The site on the manganese transport regulator poses a problem of mixed chemistry. Its helices expose nonpolar methionine, proline and valine side chains among lysines, serines and acidic groups, so a binder must cover greasy surface while finding partners for the polar atoms it shields from water. Here a 75-residue helical minibinder is varied in rounds, each compared with the best design so far, the parent sequence. All structures and binding changes are computational predictions, not observations.

The target sequence is MLSPSLEDYLEEVYRLSRNKKEIRVKDIADCLGVSMPSVVKGLKKLHDLEYIVYRPYEKIYMLEKGEKEGKFLIERNRILREFVRIIGSDCDVKQEAEAMEHYFTISTIKCIEKLVQFFKDNDDLYEKFKNYKIHSSLENIKRR

The starting binder is SEELRRELRRLQRESRAYFAAFARRARRVAREKGVSGEEGEYIVAVQMADEGVDEDLMYDMRKRIKRLRLLLASQ

The predicted pose of the binder on its target:
Amino acid sequence: MLSPSLEDYLEEVYRLSRNKKEIRVKDIADCLGVSMPSVVKGLKKLHDLEYIVYRPYEKIYMLEKGEKEGKFLIERNRILREFVRIIGSDCDVKQEAEAMEHYFTISTIKCIEKLVQFFKDNDDLYEKFKNYKIHSSLENIKRR
Amino acid sequence: SEELRRELRRLQRESRAYFAAFARRARRVAREKGVSGEEGEYIVAVQMADEGVDEDLMYDMRKRIKRLRLLLASQ
Repeated sequence: MLSPSLEDYLEEVYRLSRNKKEIRVKDIADCLGVSMPSVVKGLKKLHDLEYIVYRPYEKIYMLEKGEKEGKFLIERNRILREFVRIIGSDCDVKQEAEAMEHYFTISTIKCIEKLVQFFKDNDDLYEKFKNYKIHSSLENIKRR
Repeated sequence: SEELRRELRRLQRESRAYFAAFARRARRVAREKGVSGEEGEYIVAVQMADEGVDEDLMYDMRKRIKRLRLLLASQ
């Protein structure tokens, strides 16, 4: 529904609203590493879609639709971070989750949550998973 | 790999040029209106958004830089 950029903007507005600090365009831009004009344009779109109330130079407000979607985006990010951790990837977990999160269907996210919860509830199976060895199909592939 | 590093450097140069133009305009506005740098940046940002700046290009360039850094760190 929302584009990846709009999801990122909405998620950041939601995070800022939770700590009760003033929501500033510059803070969103700095956090996401994007330009302030891009953030302004994105916030106007979120306003038109009724996720937030945004008028330049005025206080930004979350609407109920925005609160619900923001909660989903936060939970999706959390689930994907737990997934990356539990599969044992040697990576920056936060950056890995952020790189993938916009591109999965809700059906896949639910399956991933189930897998994470399954291993959390079954320590013995998780230990078997961690110790399971494979011959990687990727080791024979040259990358440029 | 070397290919990924070259692509990263290219995108970083393009990004720097874009933000440098923004920063110059923001400094000019701040001087002309007697406002702080941050306030001048926001004024310019609103003006550029109204002028139809390509949001997808700006977002895409920054996200591609972030992705390339991630890939290079994982190798």

The first round places Tyr42→Val/Ala45→Phe in the binder's second helix. The complex is likely far looser than the parent's, and no reliable pose emerges. In the parent, Tyr42 lies against target Val25, Met36, Val40 and Tyr57 and hydrogen-bonds to Tyr54 and the Tyr57 backbone, while Ala45 meets target Met36 and Pro37. Valine may leave a gap and phenylalanine may crowd a close fit, but their effects cannot be separated.

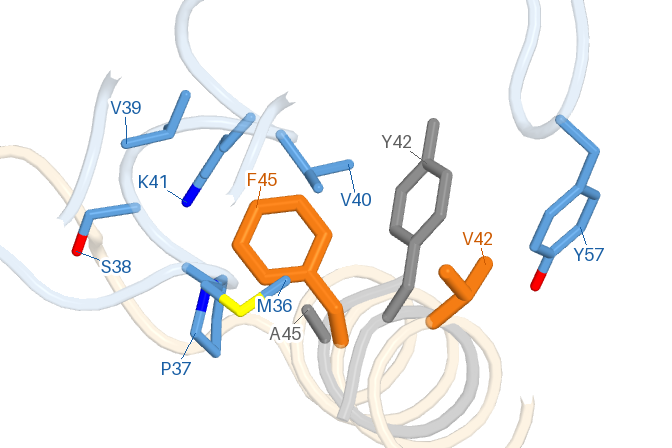
Tyr42→Val/Ala45→Phe, laid onto the parent's pose near target Met36, Pro37, Val40 and Tyr57, with old side chains gray, new ones orange and target residues blue. The close-ups each come from a single predicted structure, whose polar contacts are dashed; only those that persist from model to model count as bonds in the text.

With Ser1→Glu/Tyr59→Asn, the binder is predicted to bind far more weakly. Position 1 has little contact either way. Tyr59, in the third helix, rests on target Pro4, Ser5 and Asp8, hydrogen-bonding to Asp8 and the Pro4 backbone. Asparagine instead meets target Val34, Ser35 and Ser38, and binder Phe22 and Val53 leave target Pro37, suggesting that the ring helps position the whole binder.

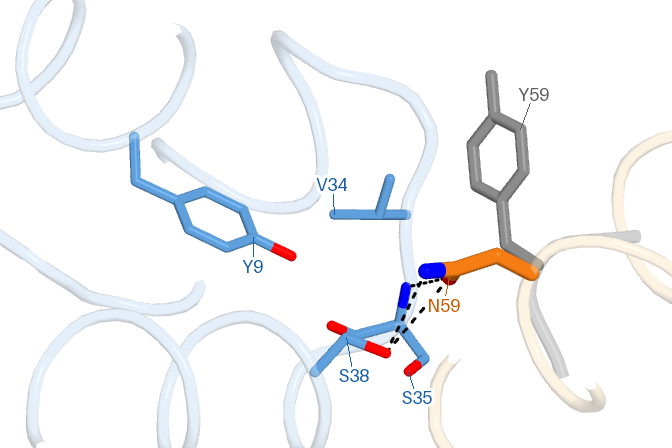
Tyr59→Asn near target Val34, Ser35 and Ser38, with the parent laid onto the new pose.

According to the prediction, Ala45→Tyr/Arg62→Gln makes the binder much worse at holding the target. Arg62, in the third helix, contacts target Gly33 and Val34 in the parent, but the variant has no dependable pose to compare. A second failure involving a ring at position 45 hints at limited room beside target Met36 and Pro37.

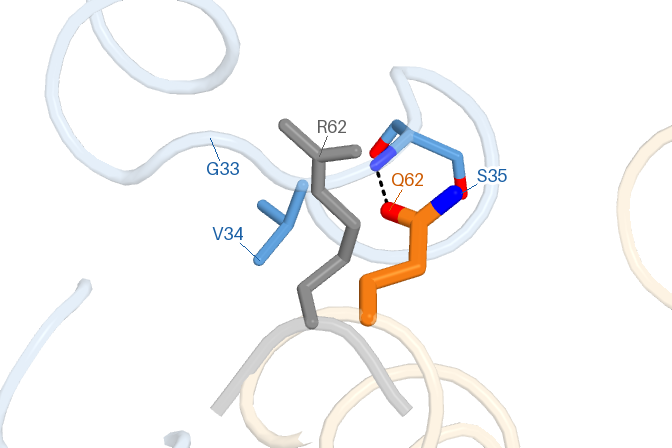
Arg62→Gln beside target Gly33, Val34 and Ser35.

The Glu3→Arg/Leu70→Asp variant is computed to be about as good a binder as the parent. Position 3 makes no lasting contact. Leu70, late in the third helix, lies on target Gln95 and Glu96, whereas aspartate only grazes Gln95, and binder Lys66 loses its salt bridge to target Glu98. This edge of the interface apparently contributes little.

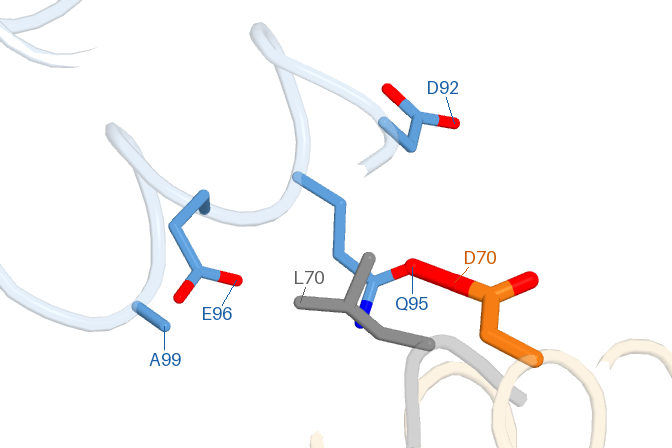
Leu70→Asp near target Gln95 and Glu96.

Introduced into the parent, Glu55→Pro/Met58→Asp shifts predicted binding favorably, and both substitutions are carried forward. In the loop before the third helix, Glu55 gives up a hydrogen bond to target Ser5 and a salt bridge to Lys45, with proline touching only Lys41. Met58 hardly reaches the target, but Asp58 contacts target Val34 and hydrogen-bonds to Ser38 and to both the side chain and backbone of Ser35. Binder Asp56 and Tyr59 gain hydrogen bonds to target Ser5 and His102, respectively. A short carboxylate suits such a cluster of donors, which may explain the gain, although proline could also help by stiffening the loop.

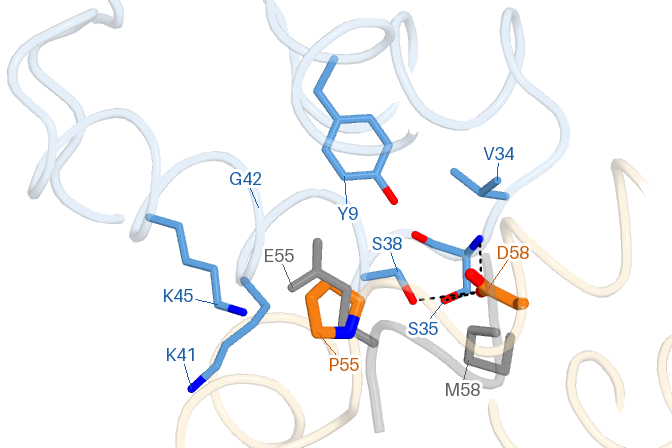
Glu55→Pro/Met58→Asp among target Val34, Ser35, Ser38, Lys41 and Lys45.

The Glu38→Trp/Asp56→Ser variant is expected to bind far worse. Glu38, in the second helix, forms a salt bridge with target Arg24 and touches Lys26, while Asp56 hydrogen-bonds to target Ser5. Neither replacement keeps a steady contact. Losing two well-placed carboxylates is a plausible cause, though their shares are unknown.

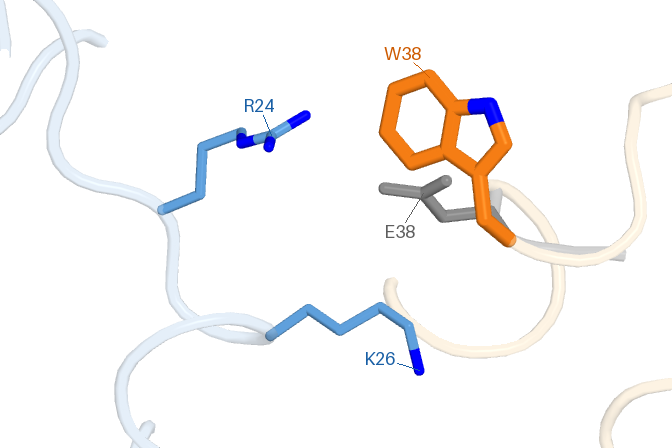
Glu38→Trp beside target Arg24 and Lys26.

The complex bearing Pro55→Ile/Arg62→Asn is likely tighter, and this variant becomes the parent. Where proline touches only target Lys41, isoleucine also reaches Leu6, Ser38 and Lys45, plausibly using the nonpolar stems of the lysines. Arg62 only brushes the target in the outgoing parent, whereas the shorter asparagine hydrogen-bonds to the target's Leu32 backbone and rests on Gly33. Either could supply the gain.

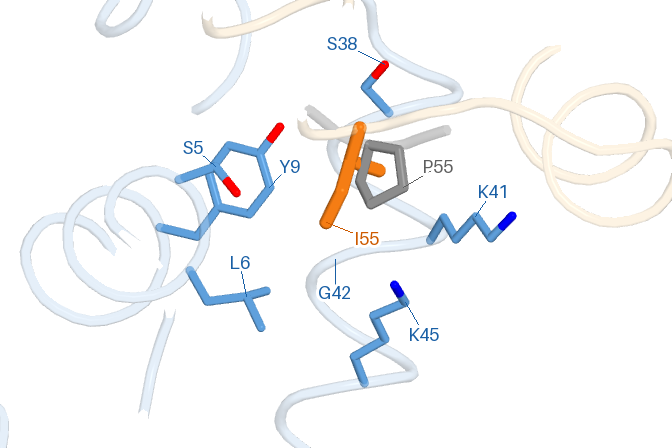
Pro55→Ile near target Leu6, Ser38, Lys41 and Lys45.

With Lys63→Phe/Gln75→Gly, the binder is modelled as binding about as strongly as the parent. Position 63, in the third helix, trades a salt bridge with target Asp8 for contact with Ala99, and terminal position 75 stays free. The ion pair seems dispensable, or else the new packing offsets its loss.

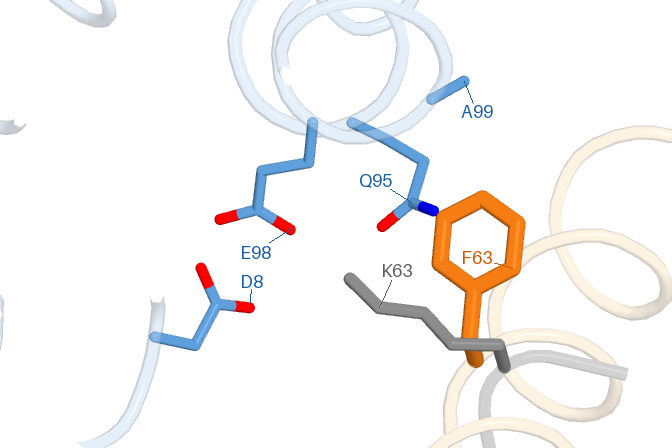
Lys63→Phe near target Asp8 and Ala99.

In the prediction, Ile55→Pro/Asp58→Ser leaves the binder no better or worse at holding the target. Proline loses target Leu6 and Lys45 but makes a backbone hydrogen bond to Ser38. Serine retains just one of aspartate's hydrogen bonds, to the target's Ser35 backbone. A small polar group may thus suffice at position 58, and since Asn62 remains, the earlier gain cannot simply be credited to isoleucine.

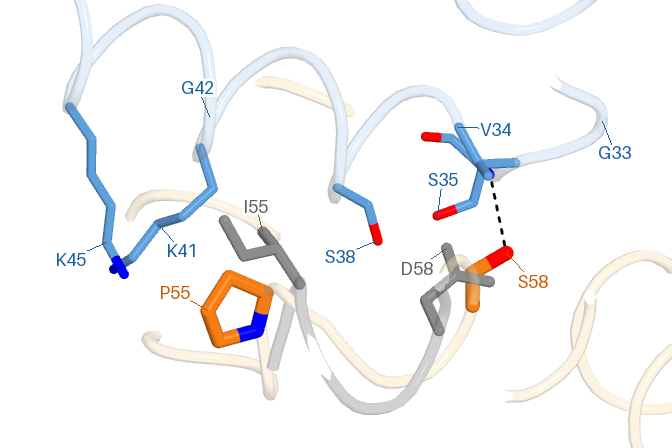
Ile55→Pro/Asp58→Ser beside target Ser35, Ser38, Lys41 and Lys45.

The Glu41→Gln/Lys63→Arg variant is also predicted to be as good a binder as the parent. Gln41, in the second helix, stays on target Met36 but loses glutamate's salt bridge to Lys26. Arg63 exchanges the bridge to target Asp8 for a hydrogen bond to the Glu98 backbone. Neither ion pair appears essential, perhaps because exposed charges are already well served by water.

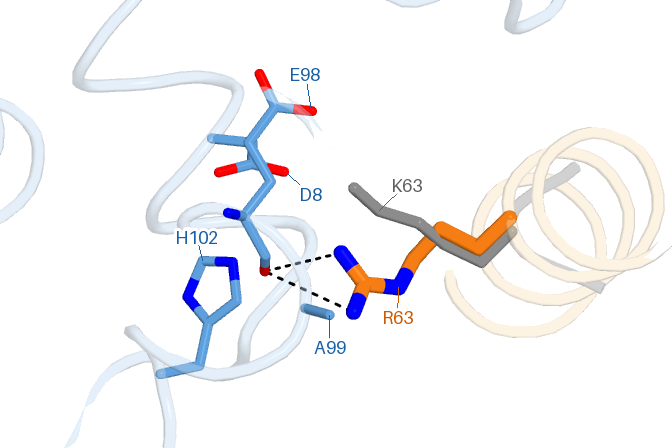
Lys63→Arg near target Asp8 and Glu98.

Placed in the parent, Phe22→Trp/Leu70→Ile shifts computed binding unfavorably. Tryptophan, in the first helix, meets target Met36 and Pro37 just as phenylalanine does, and isoleucine keeps target Gln95. These contacts do not explain the decline. Since position 70 tolerates aspartate, the larger ring is the likelier cause, though isoleucine also favors helices less than leucine.

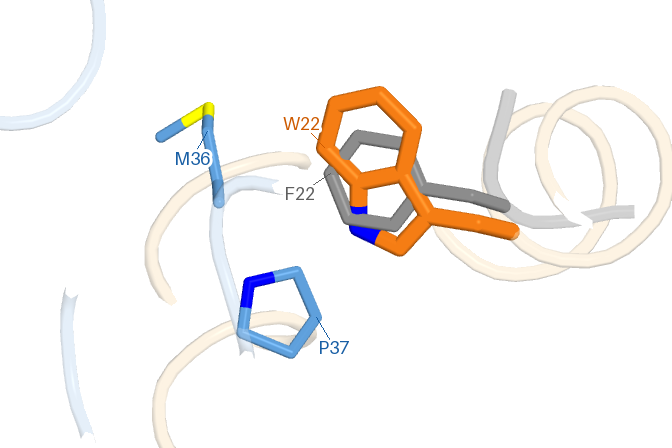
Phe22→Trp against target Met36 and Pro37.

The Asp58→Leu/Arg67→Gln variant is predicted to bind worse. Position 67 has no stable contact in either form. Leucine cannot make aspartate's hydrogen bonds to target Ser35 and Ser38 and is found against Tyr57 instead, while binder Asn62, Lys63 and Leu70 all lose contacts. Together with the methionine and serine results, this suggests that position 58 favors a small hydrogen-bonding group.

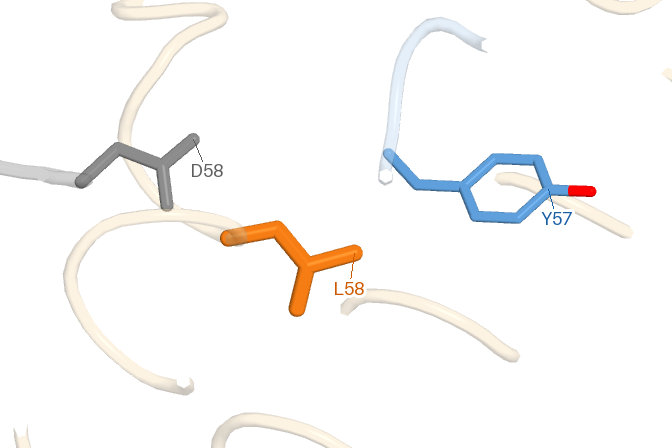
Asp58→Leu beside target Tyr57, with the parent laid onto the new pose.

The complex bearing Glu41→Leu/Ala45→Tyr is likely much looser than the parent's. Leu41 loses both target Lys26 and Met36. Tyr45 still meets target Met36 and Pro37, but binder Phe22 leaves Met36 and binder Tyr18 leaves target Ser35, as though the ring wedges the first helix aside. All three variants with a ring at position 45 fare badly, although none tests it alone.

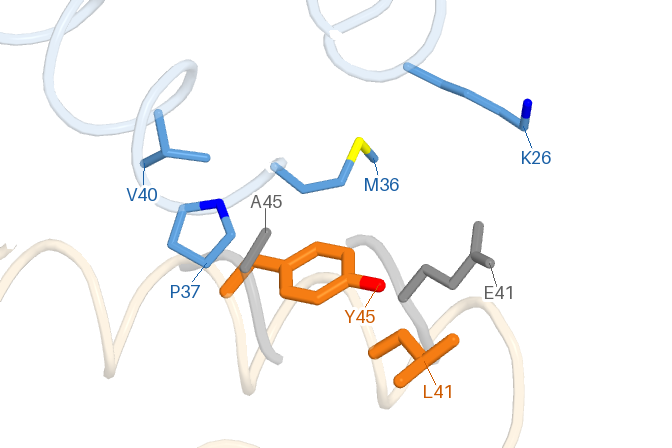
Glu41→Leu/Ala45→Tyr near target Lys26, Met36 and Pro37.

With Ile55→Thr/Lys66→Leu, the binder is expected to bind more weakly. Threonine keeps target Ser38 and Lys41 but loses Leu6 and Lys45, while position 66, in the third helix, only skims the target either way. Reduced packing is an incomplete explanation, because proline loses the same two partners without apparent cost, so the change at 66 may matter too.

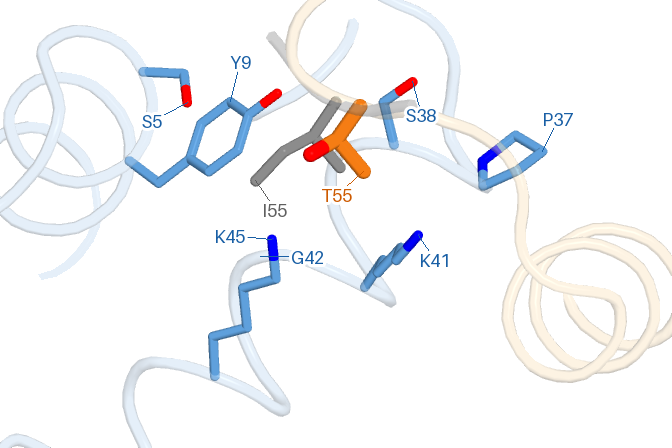
Ile55→Thr near target Ser38, Lys41 and Lys45.

According to the model, Leu4→Tyr/Gln75→Ser makes the binder neither better nor worse at holding the target. These positions lie at opposite ends of the chain, and neither engages the target steadily before or after. Binder Tyr18 loses a hydrogen bond to target Ser35, seemingly at little cost.

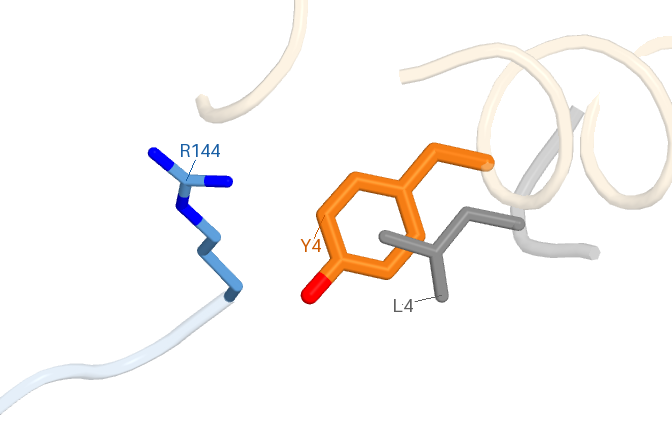
Leu4→Tyr with target Arg144.

The Glu3→Lys/Ile55→Gln variant is computed to be a binder on a par with the parent. Position 3 again stays clear. Glutamine gives up target Leu6 and Ser38 but still lies along Lys41 and Lys45, and it hydrogen-bonds to Ser5 and Lys45. Polar bonds can apparently stand in for some nonpolar contact here.

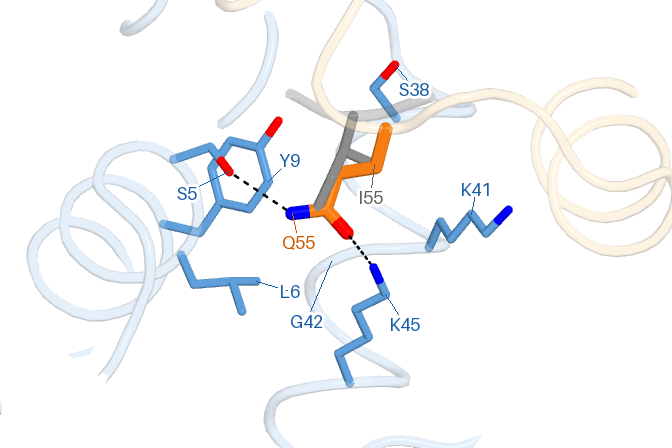
Ile55→Gln near target Ser5, Lys41 and Lys45.

Added to the parent, Ser15→Tyr/Tyr42→Met shifts predicted binding favorably, and both substitutions are kept. Ser15, in the first helix, has no steady partner, but the longer tyrosine hydrogen-bonds to the target's Gly33 backbone. Met42 gives up the hydrogen bonds to target Tyr54 and Tyr57 and the contact with Pro56, yet keeps packing on Val25 and Tyr57 and adds Met36. A long, flexible side chain may fit this nonpolar patch in a way short valine cannot, though the gain could equally come from Tyr15.

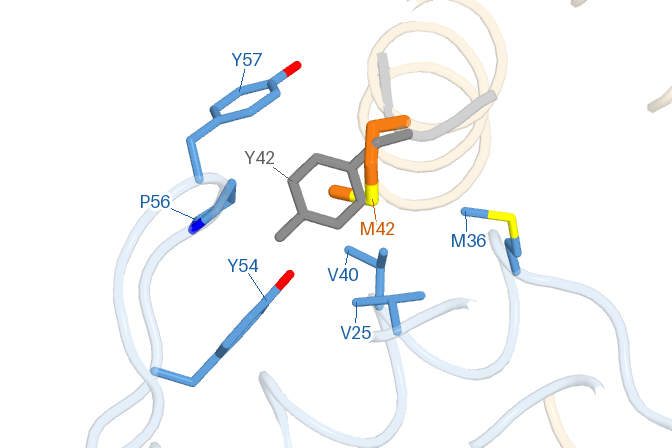
Tyr42→Met among target Val25, Met36, Tyr54 and Tyr57.

This variant is the best design overall. It carries Ser15→Tyr/Tyr42→Met/Glu55→Ile/Met58→Asp/Arg62→Asn relative to the start and is predicted to bind far better, with a confidently modelled interface.

Its sequence is SEELRRELRRLQREYRAYFAAFARRARRVAREKGVSGEEGEMIVAVQMADEGVDIDLDYDMNKRIKRLRLLLASQ

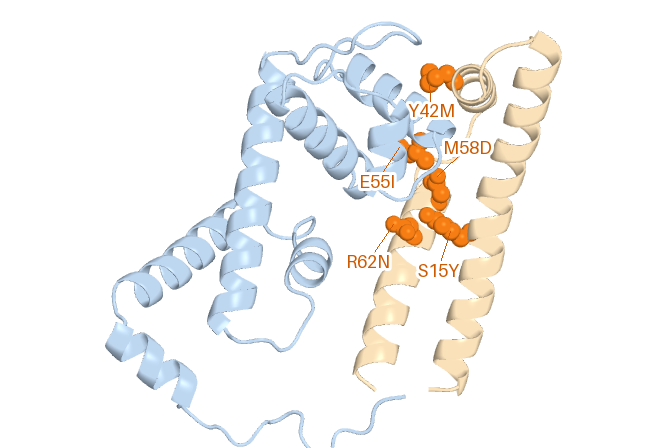
The whole final complex, with the target pale blue, the binder pale orange and the side chains that differ from the start as orange spheres.

The predictions favor a close nonpolar fit around target Met36 and Pro37, supplied by binder Phe22, a long side chain such as methionine at 42 and a small alanine at 45, with Phe19, Val46, Met48, Ala49 and Val53 extending the contact. Around this center they favor well-placed polar groups: aspartate or serine at 58 for target Ser35, Asn62 and Tyr15 for the backbone of target Leu32 and Gly33, and the ring of Tyr59 across target Pro4, Ser5 and Asp8. Binder Glu38 and Asp56, facing target Arg24 and Ser5, are best retained. Position 55 accepts isoleucine, glutamine or proline against target Lys41, and the chain ends and position 63 are permissive. Because substitutions come in pairs, each assignment remains an inference, but the predictions argue against rings at position 45, tryptophan at 22 or 38, valine at 42, a bulky nonpolar group at 58 and shortening Tyr59 to asparagine.